# A nanobody against a Pseudomonas gingeri DUF4279 protein

The target is a DUF4279 domain-containing protein from Pseudomonas gingeri.

Target sequence: MNSYTFSVSLRFSGPDFDPRTVADYLELEPKWVHEKGLPRVSPSGKILGGTYEESYCSFPLCKKRDGNLYEFLLTELNKIKHHSEKIIKHTSLGNSVEFFIGWYGSGNIGETFKSDLMSRLGELNIDLSLDIYQI

Starting nanobody, numbered sequentially along the chain: EVQLVESGGGLVQPGGSLRLSCTTSTSIIRFDKMGWYRQAPGKQRELVASINYYGRTNYADSMKGRFTISRDNARNTVFLEMNNLTTEDTAVYYCNAVRWGEDDDEVEYWGQGTQVTVSS

The predicted pose of the binder on its target:
């Protein structure tokens, strides 16, 4: 299989949470935040009209990194596992959490996401979102 | 380039129903939100309904109970069922789709609109 690179962010979204509370307990600086009910503005500063229907925050974990995507995700998941109760509470209120993955490569690329990763993601209700780019 | 194409508009009598659909030129890009806006002559474009990738919906207050939004994530298609139409629902209806990229850039797409006319 050919080599690949990847970018990963951890994303929280939904109708019933405070992005500042999430940033505080994760002790991470969010790249982008918007709050339900506030005027819509793009990350580039463009005024979009209307108000946000849901709250959102994103936390960049890596950008165009080489290496093993499975091992990276398992490592990052282990870093946040002591926040499990708060993450599960977030989704129990009808919100969502995902690892958003930009996956870059050409030709035949692939990876095995072993069952230990998949089981832990399931326990935390964390989705994987794969956005695959052919380069 | 991504294109949105609305269909299902037309002329209907008061009390009637219409089903709008919006197809996209791609089924492989995840749209985080899809929805419908409308614009009547001399009025501002207003939200009718939206639905995100996880199925969470938002309706303008005046549409609640009469309109139903749904989507088919596999085909990036969004639908609007409109019931009990009145002449005040006469407008051009626009499909809207929103995508968040890896840099949190909001990329917004609009269709060209479909005319809905409610008239006896």
């Amino acid at each position: 299989m050919n080599s690949y690179t990847f970018s990963v962010s951890l994303r929280f979204s939904g109708p019933d949470f405070d992005p500042r509370t999430v940033a505080d307990y994760l002790e991470l600086e969010p790249k982008w935040v918007h709050e339900k009910g506030l005027p819509r503005v793009s990350p580039s500063g463009k005024i979009l009209g209307g108000t946000y229907e849901e709250s959102y925050c994103s936390f960049p974990l890596c950008k165009k990194r080489d290496g093993n995507l499975y091992e990276f995700l398992l490592t990052e998941l282990n870093k946040i596992k002591h926040h499990s109760e708060k993450i599960i509470k977030h989704t129990s209120l009808g919100n969502s959490v995902e690892f958003f993955i930009g996956w870059y490569g050409s030709g035949n690329i692939g990876e095995t996401f072993k069952s230990d990763l998949m089981s832990r993601l399931g326990e935390l209700n964390i989705d994987l979102s794969l956005d695959i780019y052919q380069i | 380039e991504v294109q949105l194409v609305e269909s299902g508009g037309g002329l209907v009598q008061p009390g009637g129903s219409l089903r709008l659909s919006c197809t996209t030129s791609t089924s492989i890009i995840r749209f985080d939100k899809m929805g419908w806006y409308r614009q009547a002559p001399g009025k501002q474009r207003e939200l009718v309904a939206s639905i995100n990738y996880y199925g969470r919906t938002n309706y303008a207050d005046s549409m609640k109970g009469r309109f139903t939004i749904s989507r088919d994530n596999a085909r990036n298609t969004v639908f609007l069922e409109m019931n009990n139409l009145t002449t005040e629902d006469t407008a051009v209806y626009y499909c809207n789709a929103v995508r968040w990229g890896e840099d949190d850039d909001e990329v917004e797409y609009w269709g060209q609109g479909t005319q809905v006319t409610v008239s006896s």

Every structure and change in binding described here comes from computation, not experiment.

## CDR contacts along the target's strands

Step 1 makes Tyr54→Trp/Asp105→Thr/Glu106→Ser in the binder. Tyr54 rests on target Ser96 and hydrogen-bonds to target Glu98 and Asp127, Asp105 grazes target Pro43, and Glu106 forms a salt bridge with target Arg40. At first pass, the trio seems to hurt predicted binding badly. No reliable complex emerges, and the mutations cannot be judged separately. The starting design remains the template.

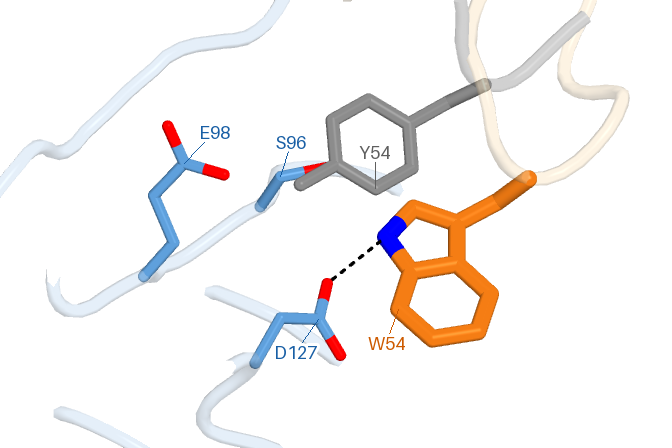
Tyr54→Trp with target Ser96, Glu98 and Asp127, showing the old side chain in gray, the new in orange and target residues in blue. Dashes in these pictures mark polar contacts in a single prediction; the text follows the consensus of the predictions, so the two can differ.

Step 2 tries Arg30→Asn/Glu102→Pro/Asp103→Glu. Arg30 contacts target Glu98 and Ser129, Glu102 contacts target Ser7 and Tyr104, and Asp103 pairs with target Lys31 and Lys63. The thing to know is that this set weakens the modelled interaction, so it is dropped. Pro102 settles against target Phe100, Gly102 and Tyr133, and Glu103 finds new hydrogen bonds, but Asn30 has no lasting partner. The salt bridges lost from positions 30, 103 and 106 may outweigh the gains.

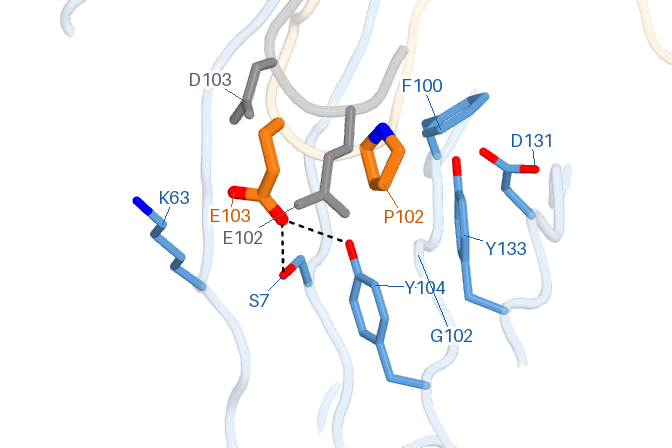
Glu102→Pro/Asp103→Glu with target Ser7, Lys63, Phe100, Gly102, Tyr104 and Tyr133.

Step 3 is Arg56→Pro in CDR2. The arginine lies against target Pro15, pairs with target Glu54 and hydrogen-bonds to target Gly94 and Ser96. The variant is expected to bind about as well as the template, which is kept. Proline makes no stable contact, but the binder shifts and its Arg30 trades target Glu98 for Asp131. Such rearrangement may offset the loss.

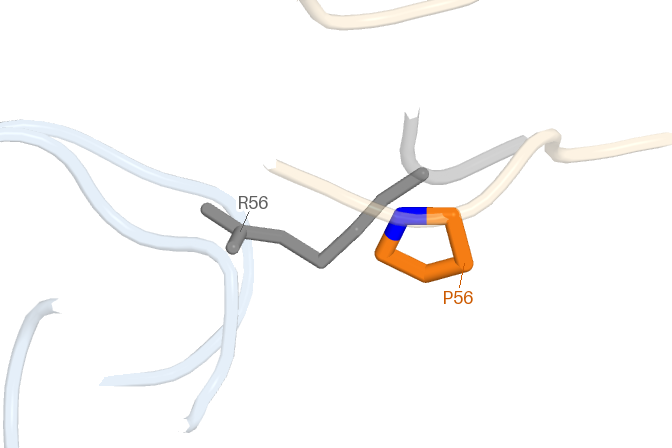
Arg56→Pro, with the old binder laid onto the new pose and no target residue close enough to draw.

Step 4 combines Tyr54→Trp/Arg99→His/Glu102→Ile. Tyr54 and Glu102 have the partners described above, while Arg99 pairs with target Asp131 and hydrogen-bonds to target Tyr133. On a first look, the combination seems to help predicted binding, and it becomes the template. Trp54 covers target Ser96 and Glu98 while keeping a hydrogen bond to Asp127, and His99 hydrogen-bonds to target Asp131. Ile102 nestles against target Ser7, Val8, Phe100 and Gly102, a patch that plausibly prefers hydrocarbon to a charge. No one mutation can take the credit, but Trp54 alone seems unlikely to explain step 1.

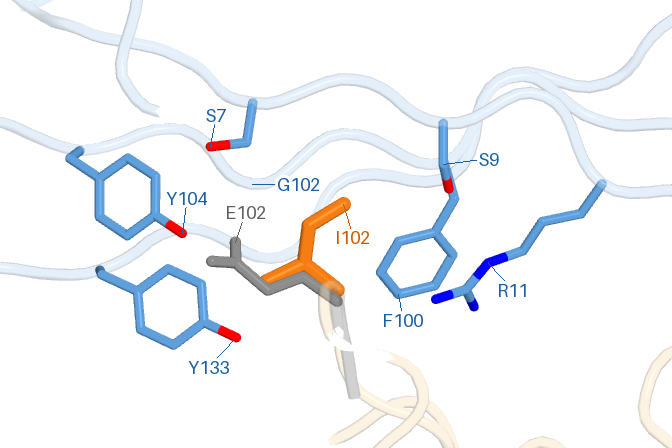
Glu102→Ile with target Ser7, Phe100, Gly102 and Tyr104 among the surrounding residues.

## CDR1 and target Glu98

Step 5 makes Arg30→Tyr, replacing a salt-bridge partner of target Glu98. The main point is that it greatly weakens the predicted interaction, and it is discarded. The model finds no dependable placement for the binder. A neutral, rigid ring probably suits this acidic area less than a flexible cation does.

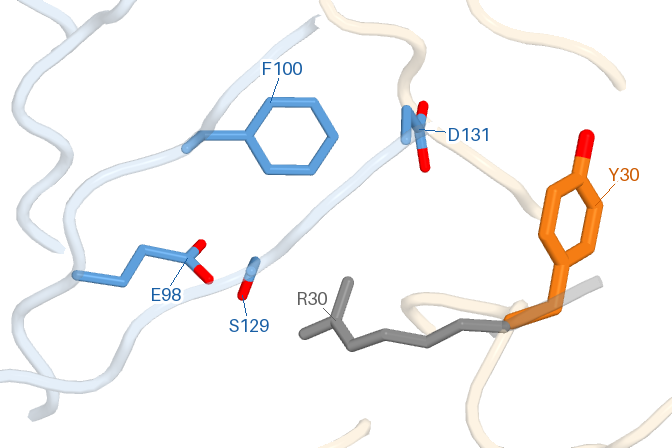
Arg30→Tyr laid onto the template's pose, near target Glu98, Phe100, Ser129 and Asp131.

Step 6 tries Arg30→Lys/Asn58→Lys/Asp103→Arg. Arg30 pairs with target Glu98, Asn58 hydrogen-bonds to target Glu53, and Asp103 pairs with target Lys31. This variant is predicted to bind far less avidly than the template, which stays. No trustworthy structure results. Lys30 preserves the charge, whereas Arg103 would face another positive group, making it a reasonable but unproven suspect.

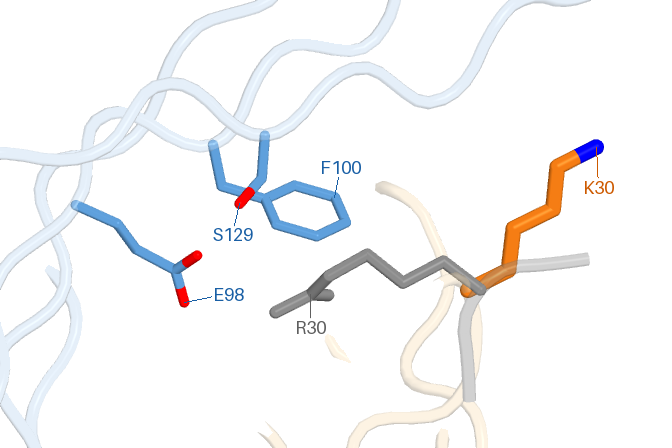
Arg30→Lys laid onto the template's pose, near target Glu98, Phe100 and Ser129.

## CDR3 around target Arg11, and CDR2 at target Glu53

Step 7 is Asp104→Phe. The aspartate forms a salt bridge with target Arg11, hydrogen-bonds to target Tyr56 and Ser58, and lies against target Trp32 and Tyr56. In brief, the mutation seems to hurt predicted binding and is not kept. Phenylalanine still touches both aromatic residues but makes none of the polar contacts. The site apparently rewards a carboxylate more than another ring.

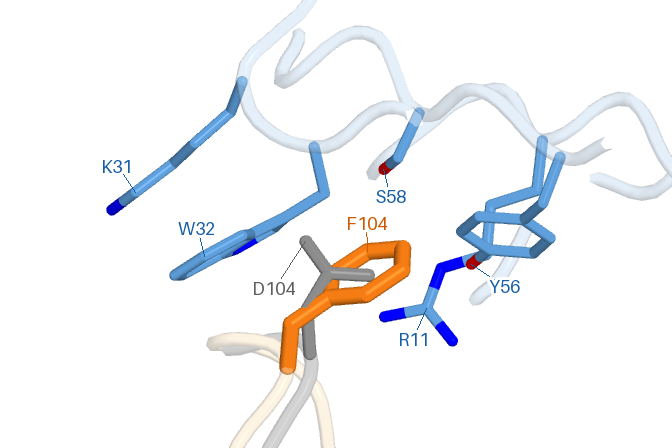
Asp104→Phe with target Arg11, Lys31, Trp32, Tyr56 and Ser58.

Step 8 pairs Ser50→Lys/Ile102→Asn. Ser50 hydrogen-bonds to target Glu53, and Ile102 occupies the patch beside target Phe100. What matters is that the pair sharply weakens the computed interaction, leaving the template unchanged. The binder no longer docks convincingly. Lysine may be too long for the serine's place despite its complementary charge, or asparagine too polar for the patch.

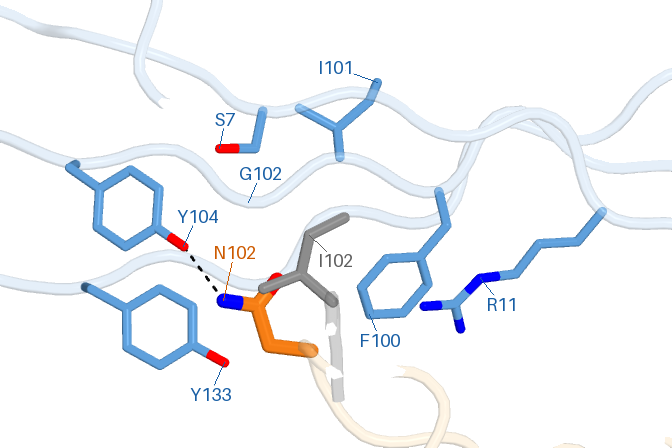
Ile102→Asn with target Ser7, Phe100, Gly102 and Tyr104 among its neighbours.

Step 9 makes Arg56→Leu/Gly101→Ala/Ile102→Leu. Arg56 reaches target Glu54 and nearby residues, the Gly101 backbone hydrogen-bonds to target Arg11, and Ile102 leans on target Phe100. The variant is expected to bind far less avidly than the template and is set aside. Its placement is unreliable. Since losing Arg56 is tolerated in step 3, suspicion leans toward CDR3, where even a methyl group could disturb a backbone shape that glycine permits.

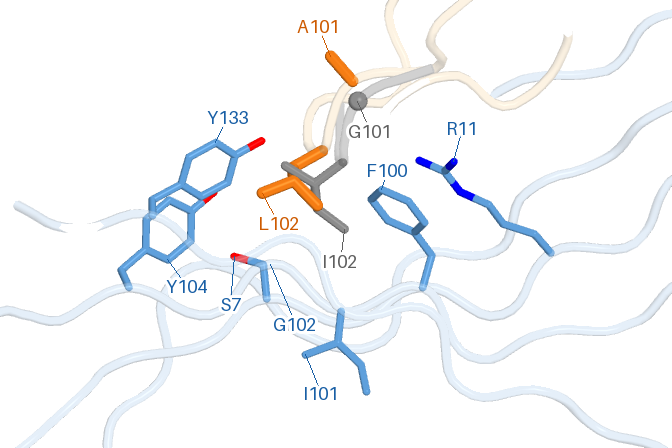
Gly101→Ala/Ile102→Leu with target Ser7, Arg11, Phe100 and Gly102 among the nearby residues.

Step 10 tries Lys33→His/Asn58→Thr/Gly101→Ile. Lys33 and Asn58 both hold target Glu53, and Gly101 bonds to target Arg11. At a glance, these mutations seem to hurt predicted binding severely, and none is retained. There is no credible complex to inspect. A looser hold on target Glu53 and added bulk at binder position 101 are both possible causes.

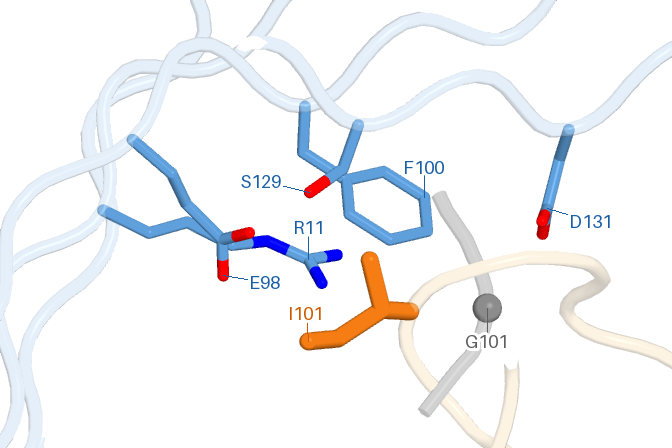
Gly101→Ile laid onto the template's pose, with target Arg11, Glu98, Phe100, Ser129 and Asp131.

Step 11 combines Asn58→Arg/Asp104→Lys/Glu106→Tyr. Asn58 contacts target Glu53, Asp104 pairs with target Arg11, and Glu106 now only brushes target Arg40. The key result is a much weaker predicted interaction, so the template stands. The model cannot settle on a binding mode. Lys104 would turn attraction to target Arg11 into repulsion, which fits step 7, though its companions may contribute.

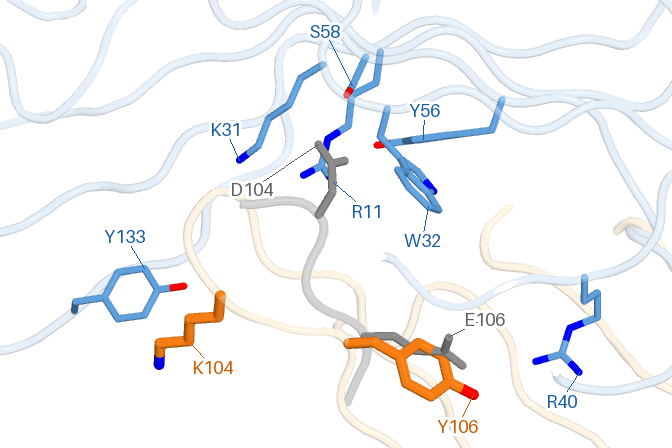
Asp104→Lys/Glu106→Tyr laid onto the template's pose, with target Arg11, Trp32, Arg40, Tyr56 and Ser58.

## CDR2 and CDR1 at the acidic patch

Step 12 is Tyr53→Lys, at a CDR2 position with no consistent target contact. The variant is predicted to bind more avidly than the template, and replaces it. Lys53 forms a salt bridge with target Glu98 and a hydrogen bond to target Ser129, while binder Arg30 releases that glutamate. The lysine is presumably better placed to serve this acidic spot.

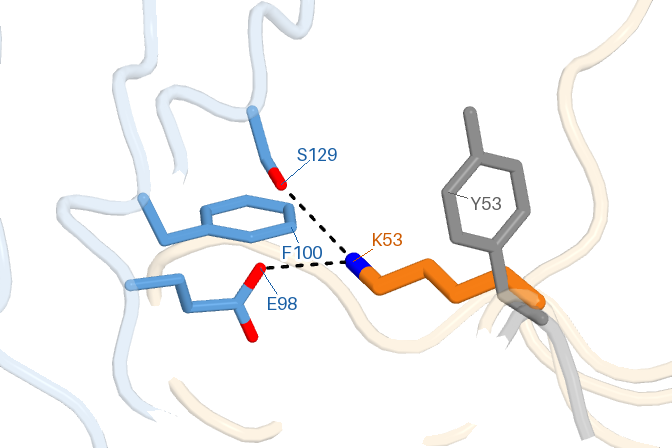
Tyr53→Lys with target Glu98, Phe100 and Ser129.

Step 13 makes Trp54→Arg next door. The tryptophan covers target Ser96 and Glu98 and hydrogen-bonds to target Asp127. On first reading, the swap seems to hurt predicted binding heavily, and Trp54 stays. Arginine forms salt bridges with both acids, so the contacts alone do not explain the result. Perhaps a broad aromatic face is worth more here than another charge beside binder Lys53.

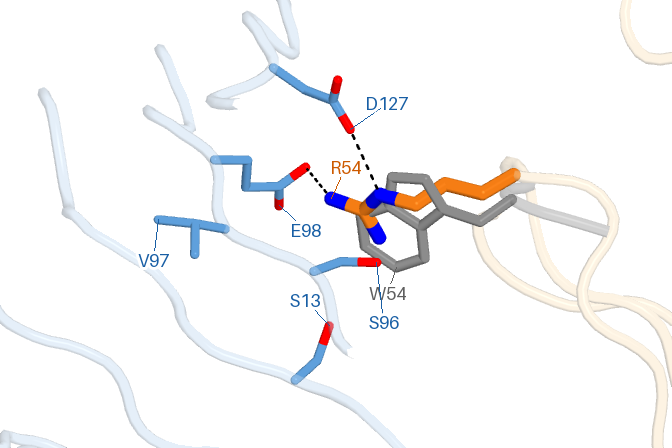
Trp54→Arg with target Ser13, Ser96, Val97, Glu98 and Asp127.

Step 14 tries Asp32→Pro in CDR1, where the aspartate has no regular target partner. The thing to note is that it weakens the modelled interaction and is rejected. Proline has no partner either, but binder Trp100 loses contact with target Tyr56. The effect may be indirect, through altered loop shape.

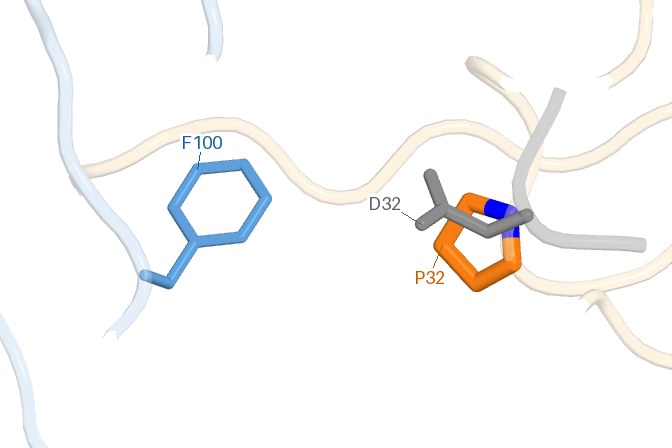
Asp32→Pro near target Phe100.

## CDR3 and the target's aromatic residues

Step 15 makes Lys53→Tyr/Gly101→Ala/Ile102→Arg. Lys53 holds target Glu98 and Ser129, the backbones of Gly101 and Ile102 bond to target Arg11, and Ile102 also touches target Ser7, Val8 and Phe100. The variant is expected to bind far less avidly than the template and is abandoned. No convincing arrangement appears. It undoes step 12, replaces the glycine again and puts a charge on a nonpolar patch, any of which could contribute.

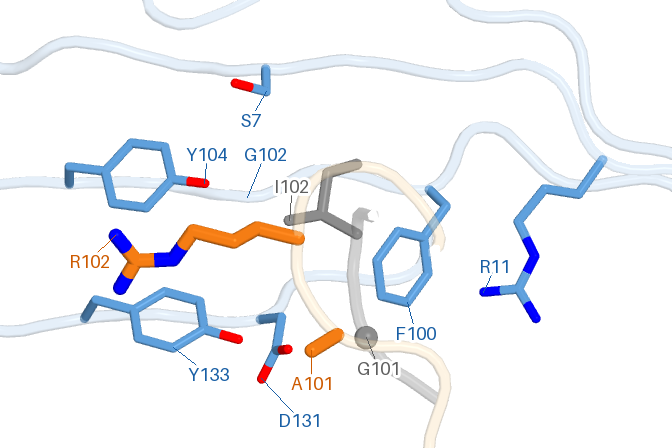
Gly101→Ala/Ile102→Arg with target Ser7, Arg11, Phe100 and Tyr104 among the residues drawn.

Step 16 pairs Asn52→Thr/Trp100→Arg. Asn52 hydrogen-bonds to target Glu54, and Trp100 rests on target His34 and Tyr56. In short, the pair seems to help predicted binding and becomes the template. Thr52 only skims target Glu54. Arg100 lies against target Arg11 and Tyr56, hydrogen-bonds to target His34, and bonds to Arg11 through its backbone. Arginine's ability both to stack and to donate hydrogen bonds may suit this site, although neither mutation is tested alone.

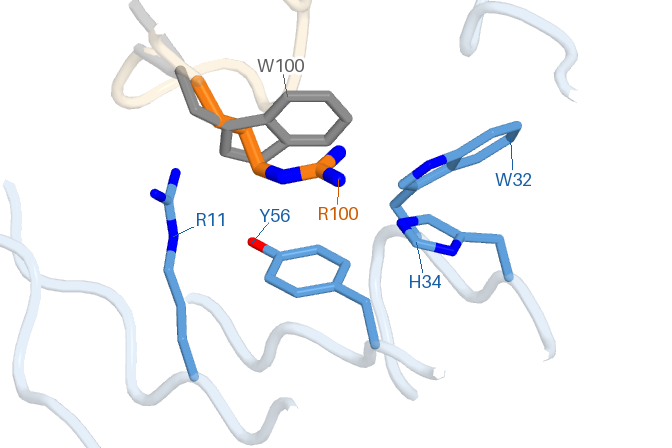
Trp100→Arg with target Arg11, Trp32, His34 and Tyr56.

## The whole interface

The best design carries Asn52→Thr/Tyr53→Lys/Tyr54→Trp/Arg99→His/Trp100→Arg/Glu102→Ile. It is predicted to bind far better than the starting nanobody, with a confidently modelled interface.

Final sequence: EVQLVESGGGLVQPGGSLRLSCTTSTSIIRFDKMGWYRQAPGKQRELVASITKWGRTNYADSMKGRFTISRDNARNTVFLEMNNLTTEDTAVYYCNAVHRGIDDDEVEYWGQGTQVTVSS

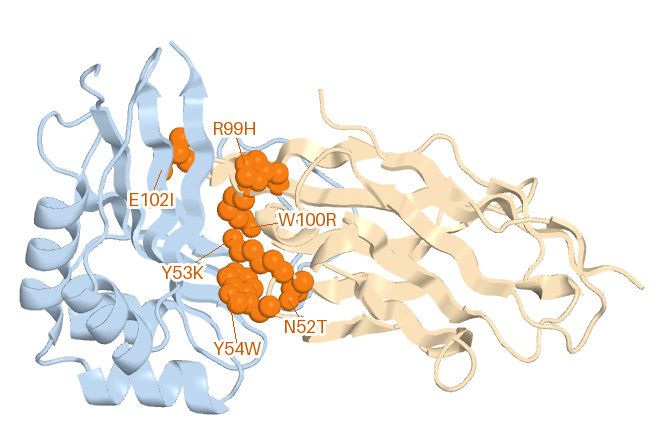
The final complex, with the target pale blue, the binder pale orange and side chains that differ from the start as orange spheres.

At the target's acidic patch of Glu98, Asp127 and Asp131, the predictions favor binder Lys53, an aromatic residue at 54 and arginine at 30. Around target Arg11, they favor a carboxylate at binder position 104. Single mutations support these choices.

Support is less direct for nonpolar Ile102 against target Phe100, His99 at target Asp131, Arg100 beside target His34 and Tyr56, and glycine at 101. The same caution applies to keeping acids at binder positions 103 and 106 for target Lys31 and Arg40, and binder Lys33, Ser50 and Asn58 around target Glu53. Binder Arg56 looks replaceable despite its extensive contacts.

The predictions argue against tyrosine at binder position 30, proline at 32, arginine at 54 and phenylalanine at 104. More tentatively, they discourage any side chain at 101 and positive charge at 102 through 104.